The target is an HPt domain-containing protein from unclassified Bacteroidota.

Target sequence: MSTQEPKPYNLKKLSGFLGDDPQQVVEMIGLFLETIPPELVLLKENAARGCFDEVATIAHRIKPSLDVFDLQQAMKVIRTLELFSKDGATQREVPALVEELTVTLQYALKIMADELRH

Starting nanobody, numbered sequentially: QVQLQESGGGLVQPGGSLRLSCAASGLTVDDYLMSWYRQAPGKERELVATTSSTSSTTQYADSVKGRFTISRDNAKNTVSLQMNSLKPEDTAVYYCNLFTISDYSYYEYWGQGTQVTVSS

The predicted pose of the binder on its target:
């Protein structure tokens, strides 16, 4: 055990879903690392253009991936992002929430990339 | 071309202090997660400290909490690690790391490392 710091993700839920198959867990981490960056680009672009319906759609689409890795901080941010994107009174907050999600996921992705290097 | 240059390593007695610095060139560090890792002989590389692009999130390995402090200076394109109350078990090669999500992918850069030796 090289560190005791809490990870931003938890593999327990995913492992249970995959029957405790370590190879499938590794494959799912790899897929997450491949798919999340393009989704964040789309979130940023649509938020900047005021396409809040698309922001809500993208947020809804990636939420299951955040949930399966038990990314609790990212889940809090993305739930707020989806809700605020659907309500005209809160849409001005959307660009800041996309940035907060980006910073949160940068840390998670880095730690997950470290996991693959074993 | 991106380059990371670590400095500040050396030999120090137990209880002493060192300050590591990492200067980046070929990019601006503003949007990067900046970290220090270390690797002792015969051991796996481990995360020591990390600080987010906004410095809103800073994390430390339990073994260094209260003794080490990571800081970043975006204007100088640097990240530093202040290491106090050094112990023999802190002996390792220390690596600077930058990580970001950009351009539909993620990117990571490593320094070449600087040796820290804590010995009487």
């Amino acid at each position: 055990m090289s560190t005791q710091e809490p990870k931003p993700y938890n593999l327990k839920k995913l492992s249970g879903f995959l029957g405790d198959d370590p190879q499938q867990v590794v494959e799912m981490i790899g897929l997450f690392l491949e798919t999340i960056p393009p989704e964040l680009v789309l979130l940023k672009e649509n938020a900047a253009r005021g396409c809040f319906d698309e922001v809500a759609t993208i947020a809804h689409r990636i939420k299951p991936s955040l949930d399966v890795f038990d990314l609790q901080q990212a889940m809090k941010v993305i739930r707020t992002l989806e809700l605020f994107s659907k309500d005209g009174a809160t849409q001005r907050e959307v660009p800041a929430l996309v940035e907060e999600l980006t910073v949160t996921l940068q840390y998670a992705l880095k730690i997950m990339a470290d996991e693959l290097r074993h | 071309q991106v380059q990371l240059q670590e400095s500040g390593g050396g030999l120090v007695q137990p209880g002493g202090s060192l300050r590591l610095s990492c200067a980046a060139s070929g990019l601006t560090v503003d949007d990067y997660l900046m970290s220090w890792y270390r690797q002792a002989p015969g051991k796996e590389r481990e995360l020591v400290a990390t600080t987010s692009s906004t410095s809103s999130t800073t994390q430390y390995a339990d073994s260094v909490k209260g003794r080490f402090t990571i800081s970043r200076d975006n204007a100088k394109n640097t990240v530093s690690l202040q290491m106090n109350s050094l112990k023999p078990e802190d002996t390792a090669v220390y690596y600077c790391n930058l990580f970001t999500i950009s351009d539909y992918s993620y990117y990571e850069y490593w320094g070449q490392g600087t040796q820290v030796t804590v010995s009487s």

All structures and outcomes here are computed, not measured.

The binder's L33, in CDR1, rests against target Y107 and K110, while its F99, in CDR3, lies on target Q106, L109 and K110. Is the L33→V, F99→V candidate predicted to bind worse? Yes, far worse, with no reliable pose. Both valines are shorter than what they replace and may not reach the target helix. The starting design remains the incumbent.

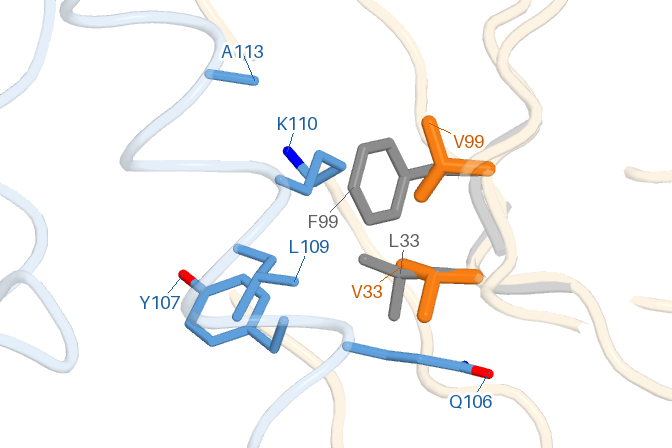
L33→V and F99→V overlaid on the incumbent's pose near target Q106, Y107, L109 and K110, with old side chains gray, new ones orange and target residues blue. These views use one predicted model apiece and draw its polar contacts as dashes; only those that persist from model to model count as bonds in the text.

Binder S53, in CDR2, grazes target V103, and N97, in CDR3, grazes target K110. What is the expected outcome of S53→Q with N97→E? Probably diminished binding. Glutamate might seem a natural partner for lysine, but no dependable pose emerges to explain the drop.

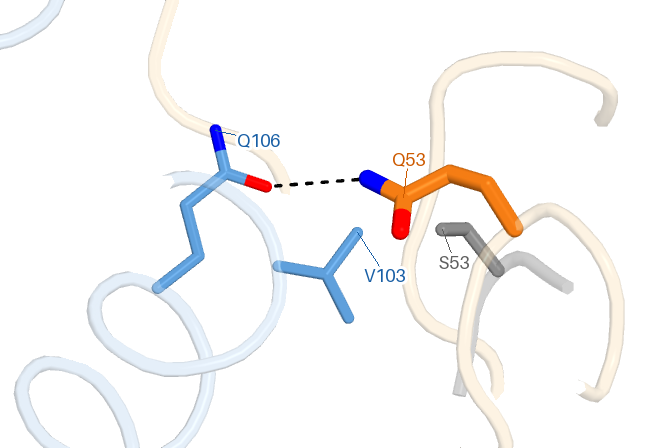
S53→Q beside target V103 and Q106.

Binder S52, also in CDR2, only brushes target V103. What's the predicted verdict on S52→M? No real change. Methionine reaches target Y107, and binder Y37 settles against target K110, but the extra contact isn't enough to displace the incumbent.

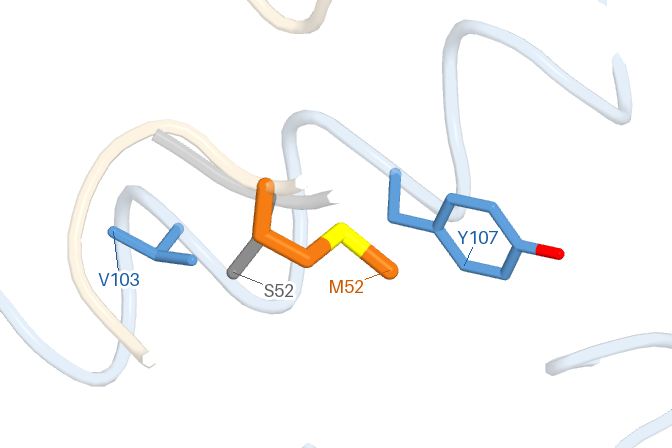
S52→M with target V103 and Y107.

Would L33→Y, replacing the binder leucine that sits on target Y107 and K110, be expected to bind less well than the incumbent? Yes, much less well, and its placement becomes uncertain. Tyrosine may be too bulky for a site that suits leucine.

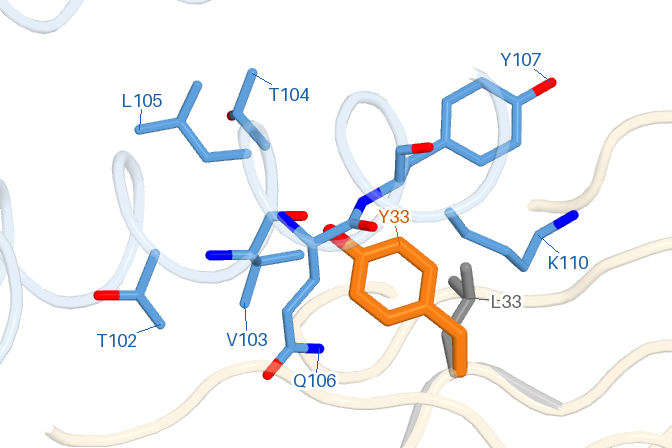
L33→Y overlaid on the incumbent's pose near target Q106, Y107 and K110.

Does S52→L, at the binder serine skimming target V103, strengthen or weaken the modelled complex? It does neither. Leucine makes fuller contact with V103 but, like methionine, brings no benefit. This position seems tolerant of hydrophobic side chains without needing one.

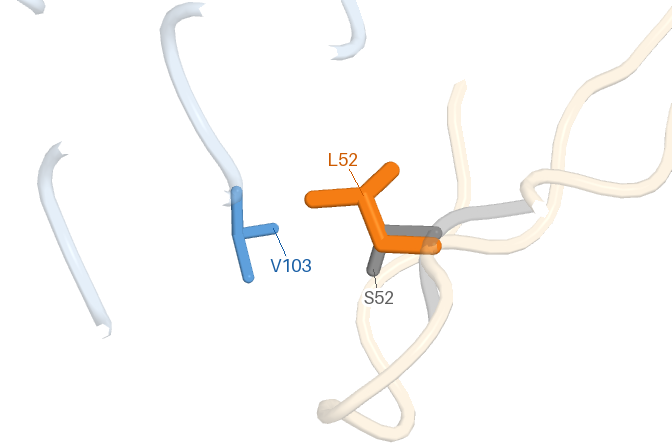
S52→L next to target V103.

In the binder's CDR2, T50 leans on target Y107 and S53 lightly touches target V103. Is T50→R with S53→Q predicted to bind better or worse? Worse, without a trustworthy pose. Arginine could crowd Y107 or repel target K110, though S53→Q has now appeared in two weaker candidates and is also suspect.

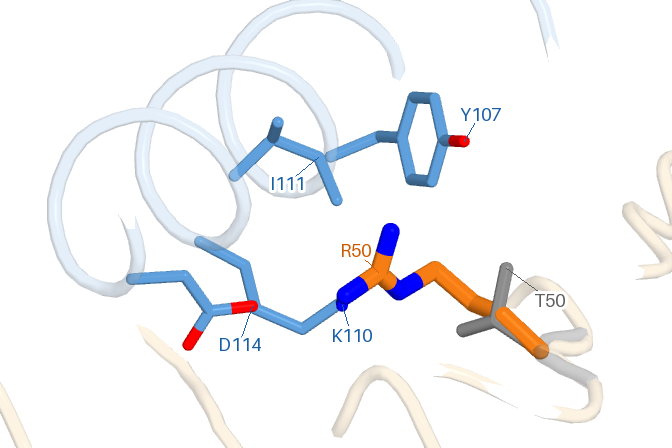
T50→R overlaid on the incumbent's pose near target Y107, K110, I111 and D114.

Binder M34, in CDR1, has no consistent target contact, and S105, in CDR3, just reaches target P37. Is the M34→L, S105→Q candidate going to bind worse in the prediction? No, far better, and it becomes the incumbent.

Neither mutated residue gains a contact. Elsewhere, binder D31 forms a backbone hydrogen bond with target Q106, binder Y106 hydrogen-bonds to the backbone of the target's L33, and binder Y37 presses against target K110. Binder F99 and I101 let go of target L109. The mutations may help indirectly by resettling the loops, but their effects can't be separated.

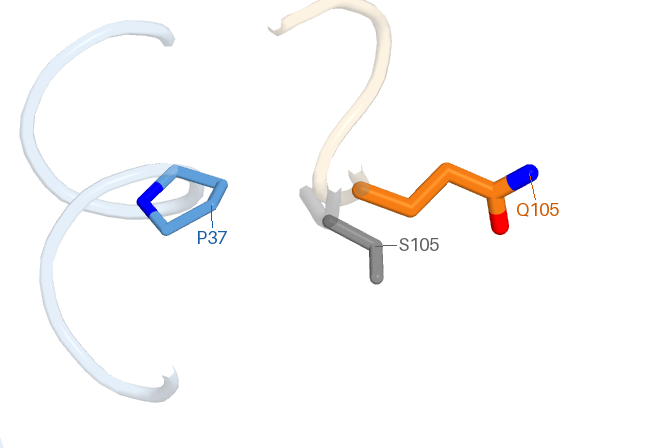
S105→Q near target P37.

In the binder's CDR3, I101 nestles against target P37, L40 and Q106, while D103 skims target V41. What should we expect from I101→V with D103→G? Probably unchanged binding, so the incumbent stays. Valine keeps only P37, glycine grazes P37 and V41, and binder F99 shifts from target Q106 to L109. That rearrangement may offset the lost packing.

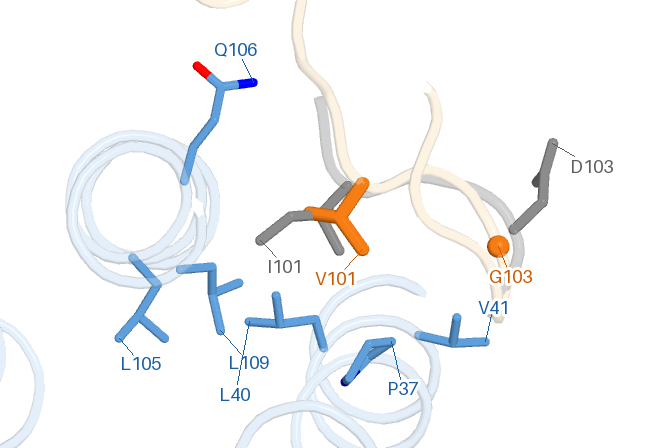
I101→V and D103→G with target P37, L40, V41, Q106 and L109.

Binder T50 and T57, both in CDR2, lie against target Y107. What's the computed verdict on T50→I with T57→V? Unfavorable: much weaker binding. Both retain Y107, valine adds target V103, and binder F99 regains target L109. However, binder L33 loses target K110, and the recently gained hydrogen bonds from binder D31 and Y106 disappear. The more hydrophobic pair may nudge the binder out of its seat.

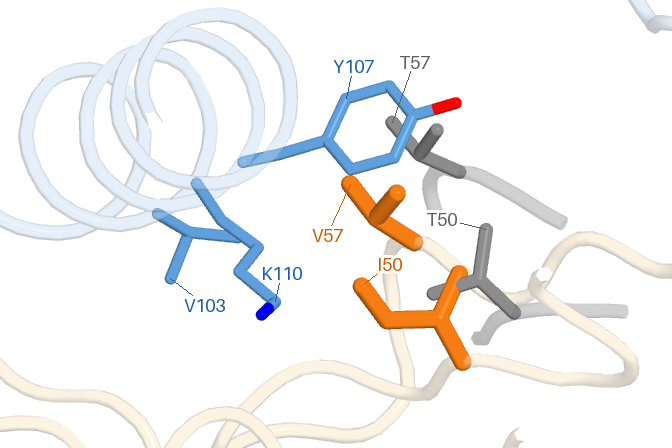
T50→I and T57→V with target V103, Y107 and K110.

Binder S53 brushes target V103 and Q106, and Q59, further along CDR2, contacts target Y107. Would S53→G with Q59→R be predicted to bind less well than the incumbent? Yes, less well. Arginine keeps Y107 and reaches target E5, though without a salt bridge. Glycine loses steady contact, and binder D31 loses its bond to Q106. Removing the serine may loosen this edge of the interface.

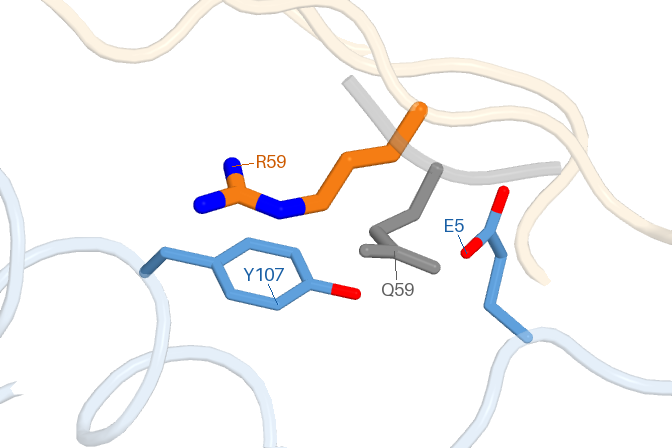
Q59→R with target E5 and Y107.

Binder I101 covers target P37, L40 and Q106, with D103 at the fringe of target V41. Does I101→N with D103→F strengthen or weaken the predicted complex? It weakens it greatly, leaving no convincing pose. Polar asparagine is a poor chemical match for proline and leucine, although the bulky phenylalanine could also be responsible.

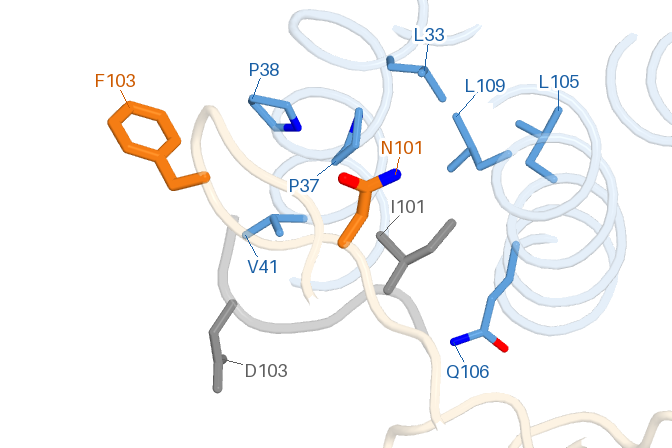
I101→N and D103→F near target P37, V41, Q106 and L109.

Binder L33 meets target Y107 and K110, while T54, in CDR2, has slight contact with target V103. Should L33→V with T54→R be expected to bind better or worse? Far worse, and no pose is well supported. Arginine's role is unresolved, but every candidate replacing L33 has fallen sharply, suggesting that leucine's size and shape matter.

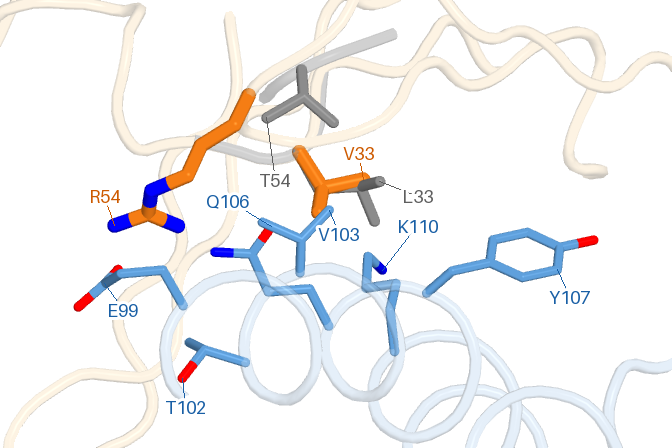
L33→V and T54→R overlaid on the incumbent's pose near target V103, Q106, Y107 and K110.

In the binder's CDR3, N97 lightly touches target K110 and Y104 lies across target P38 and V41. Is the N97→F, Y104→F candidate predicted to bind worse? Yes, by a wide margin. With no reliable pose, it is unclear whether the added ring at 97 or the missing hydroxyl at 104 matters more.

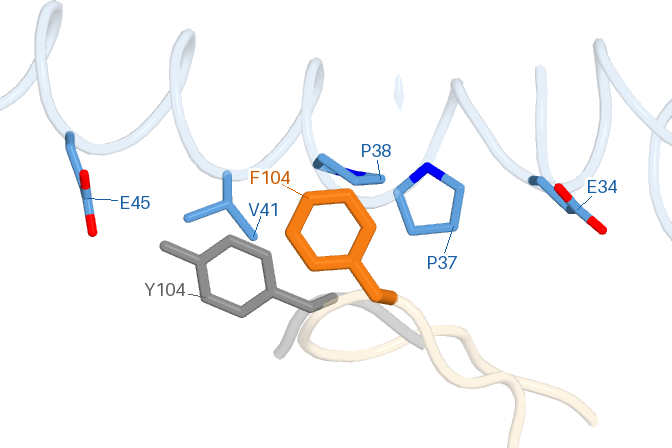
Y104→F overlaid on the incumbent's pose near target P38, V41 and E45.

What is the expected outcome of T57→I alone, at the binder threonine resting on target Y107? Probably improved binding, making this the new incumbent. Isoleucine keeps Y107 and adds target V103, although binder D31 loses its bond to target Q106. A hydrophobic side chain plausibly suits this valine and aromatic ring better than a hydroxyl does. That makes T50→I the likelier problem in the earlier T50→I, T57→V pair, though valine was never tested alone.

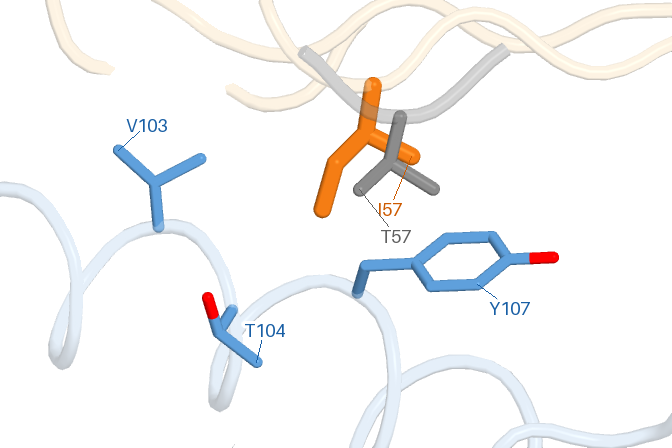
T57→I with target V103, T104 and Y107.

Binder I101 sits on target P37, L40 and Q106, and binder Y104 on target P38 and V41. What's the predicted verdict on I101→Q with Y104→F? Unfavorable: weaker binding. Glutamine retains only P37, and phenylalanine only P38. Around target Q106, binder D31, L33 and S53 gain contacts while F99 and T100 lose theirs, and binder I57 leaves target V103. Thinner coverage of the hydrophobic patch around P37 may explain the drop.

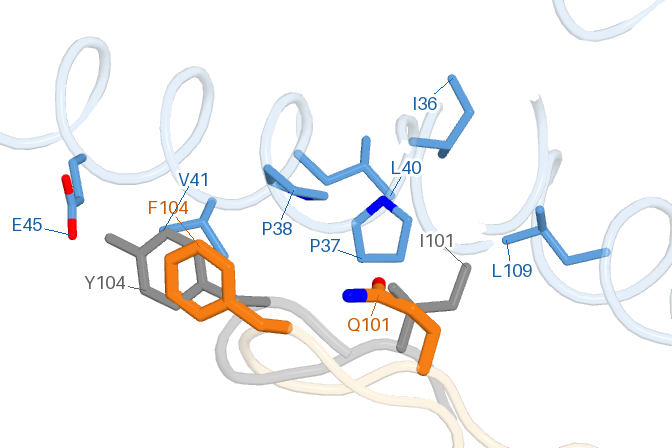
I101→Q and Y104→F with target P37, P38, L40 and V41.

Binder E108, in CDR3, forms salt bridges with target K110 and R117 but sits near the like-charged target D114. Binder I101 still contacts target P37, L40 and Q106. Would I101→V with E108→D be expected to bind less well than the incumbent? No, it is predicted to bind better, and it takes over.

Aspartate keeps both salt bridges without the close approach to D114, while valine contacts P37, L40 and target L109. Binder D31, L33 and S53 gain contacts with Q106 as F99 leaves it. Binder Y37 loses its hydrogen bond to K110, and I57 loses target V103. Since I101→V appeared earlier in a neutral pair, reduced repulsion is an appealing explanation, but neither mutation is isolated.

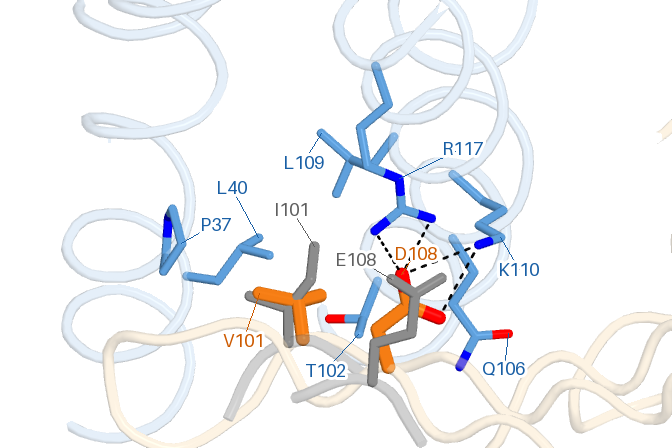
I101→V and E108→D with target P37, L40, L109, K110 and R117.

This candidate is the best overall. It carries M34→L, T57→I, I101→V, S105→Q and E108→D, and is predicted to bind far better than the start, with a confidently modelled interface.

Final sequence: QVQLQESGGGLVQPGGSLRLSCAASGLTVDDYLLSWYRQAPGKERELVATTSSTSSITQYADSVKGRFTISRDNAKNTVSLQMNSLKPEDTAVYYCNLFTVSDYQYYDYWGQGTQVTVSS

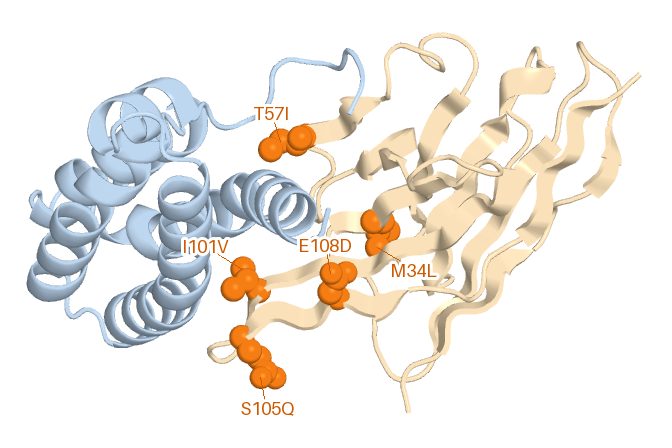
The final complex, with the target pale blue, the binder pale orange and the changed side chains as orange spheres.

The predictions favor a binder that fits closely along the target helix bearing Q106, Y107, L109 and K110. That means keeping binder L33 and F99, with a small threonine at 50 and a hydrophobic isoleucine at 57 against Y107. Binder D31 and S53 supply hydrogen bonds to Q106. The neighboring target patch of P37, P38, L40 and V41 suits a branched hydrophobic residue at binder 101 and tyrosine at 104, with binder Y106 on the target's L33. At the charged end, a short acid at binder 108 pairs with target K110 and R117, while binder Y37 hydrogen-bonds to target D114. Binder L34 and Q105 are worth keeping together despite their minimal contact.

The predictions argue against replacing binder L33, enlarging 50 or putting a polar side chain at 101. They also advise caution at 53, 97 and 104, although most of this evidence comes from paired mutations. Extra hydrophobic bulk at binder 52 offers no expected gain.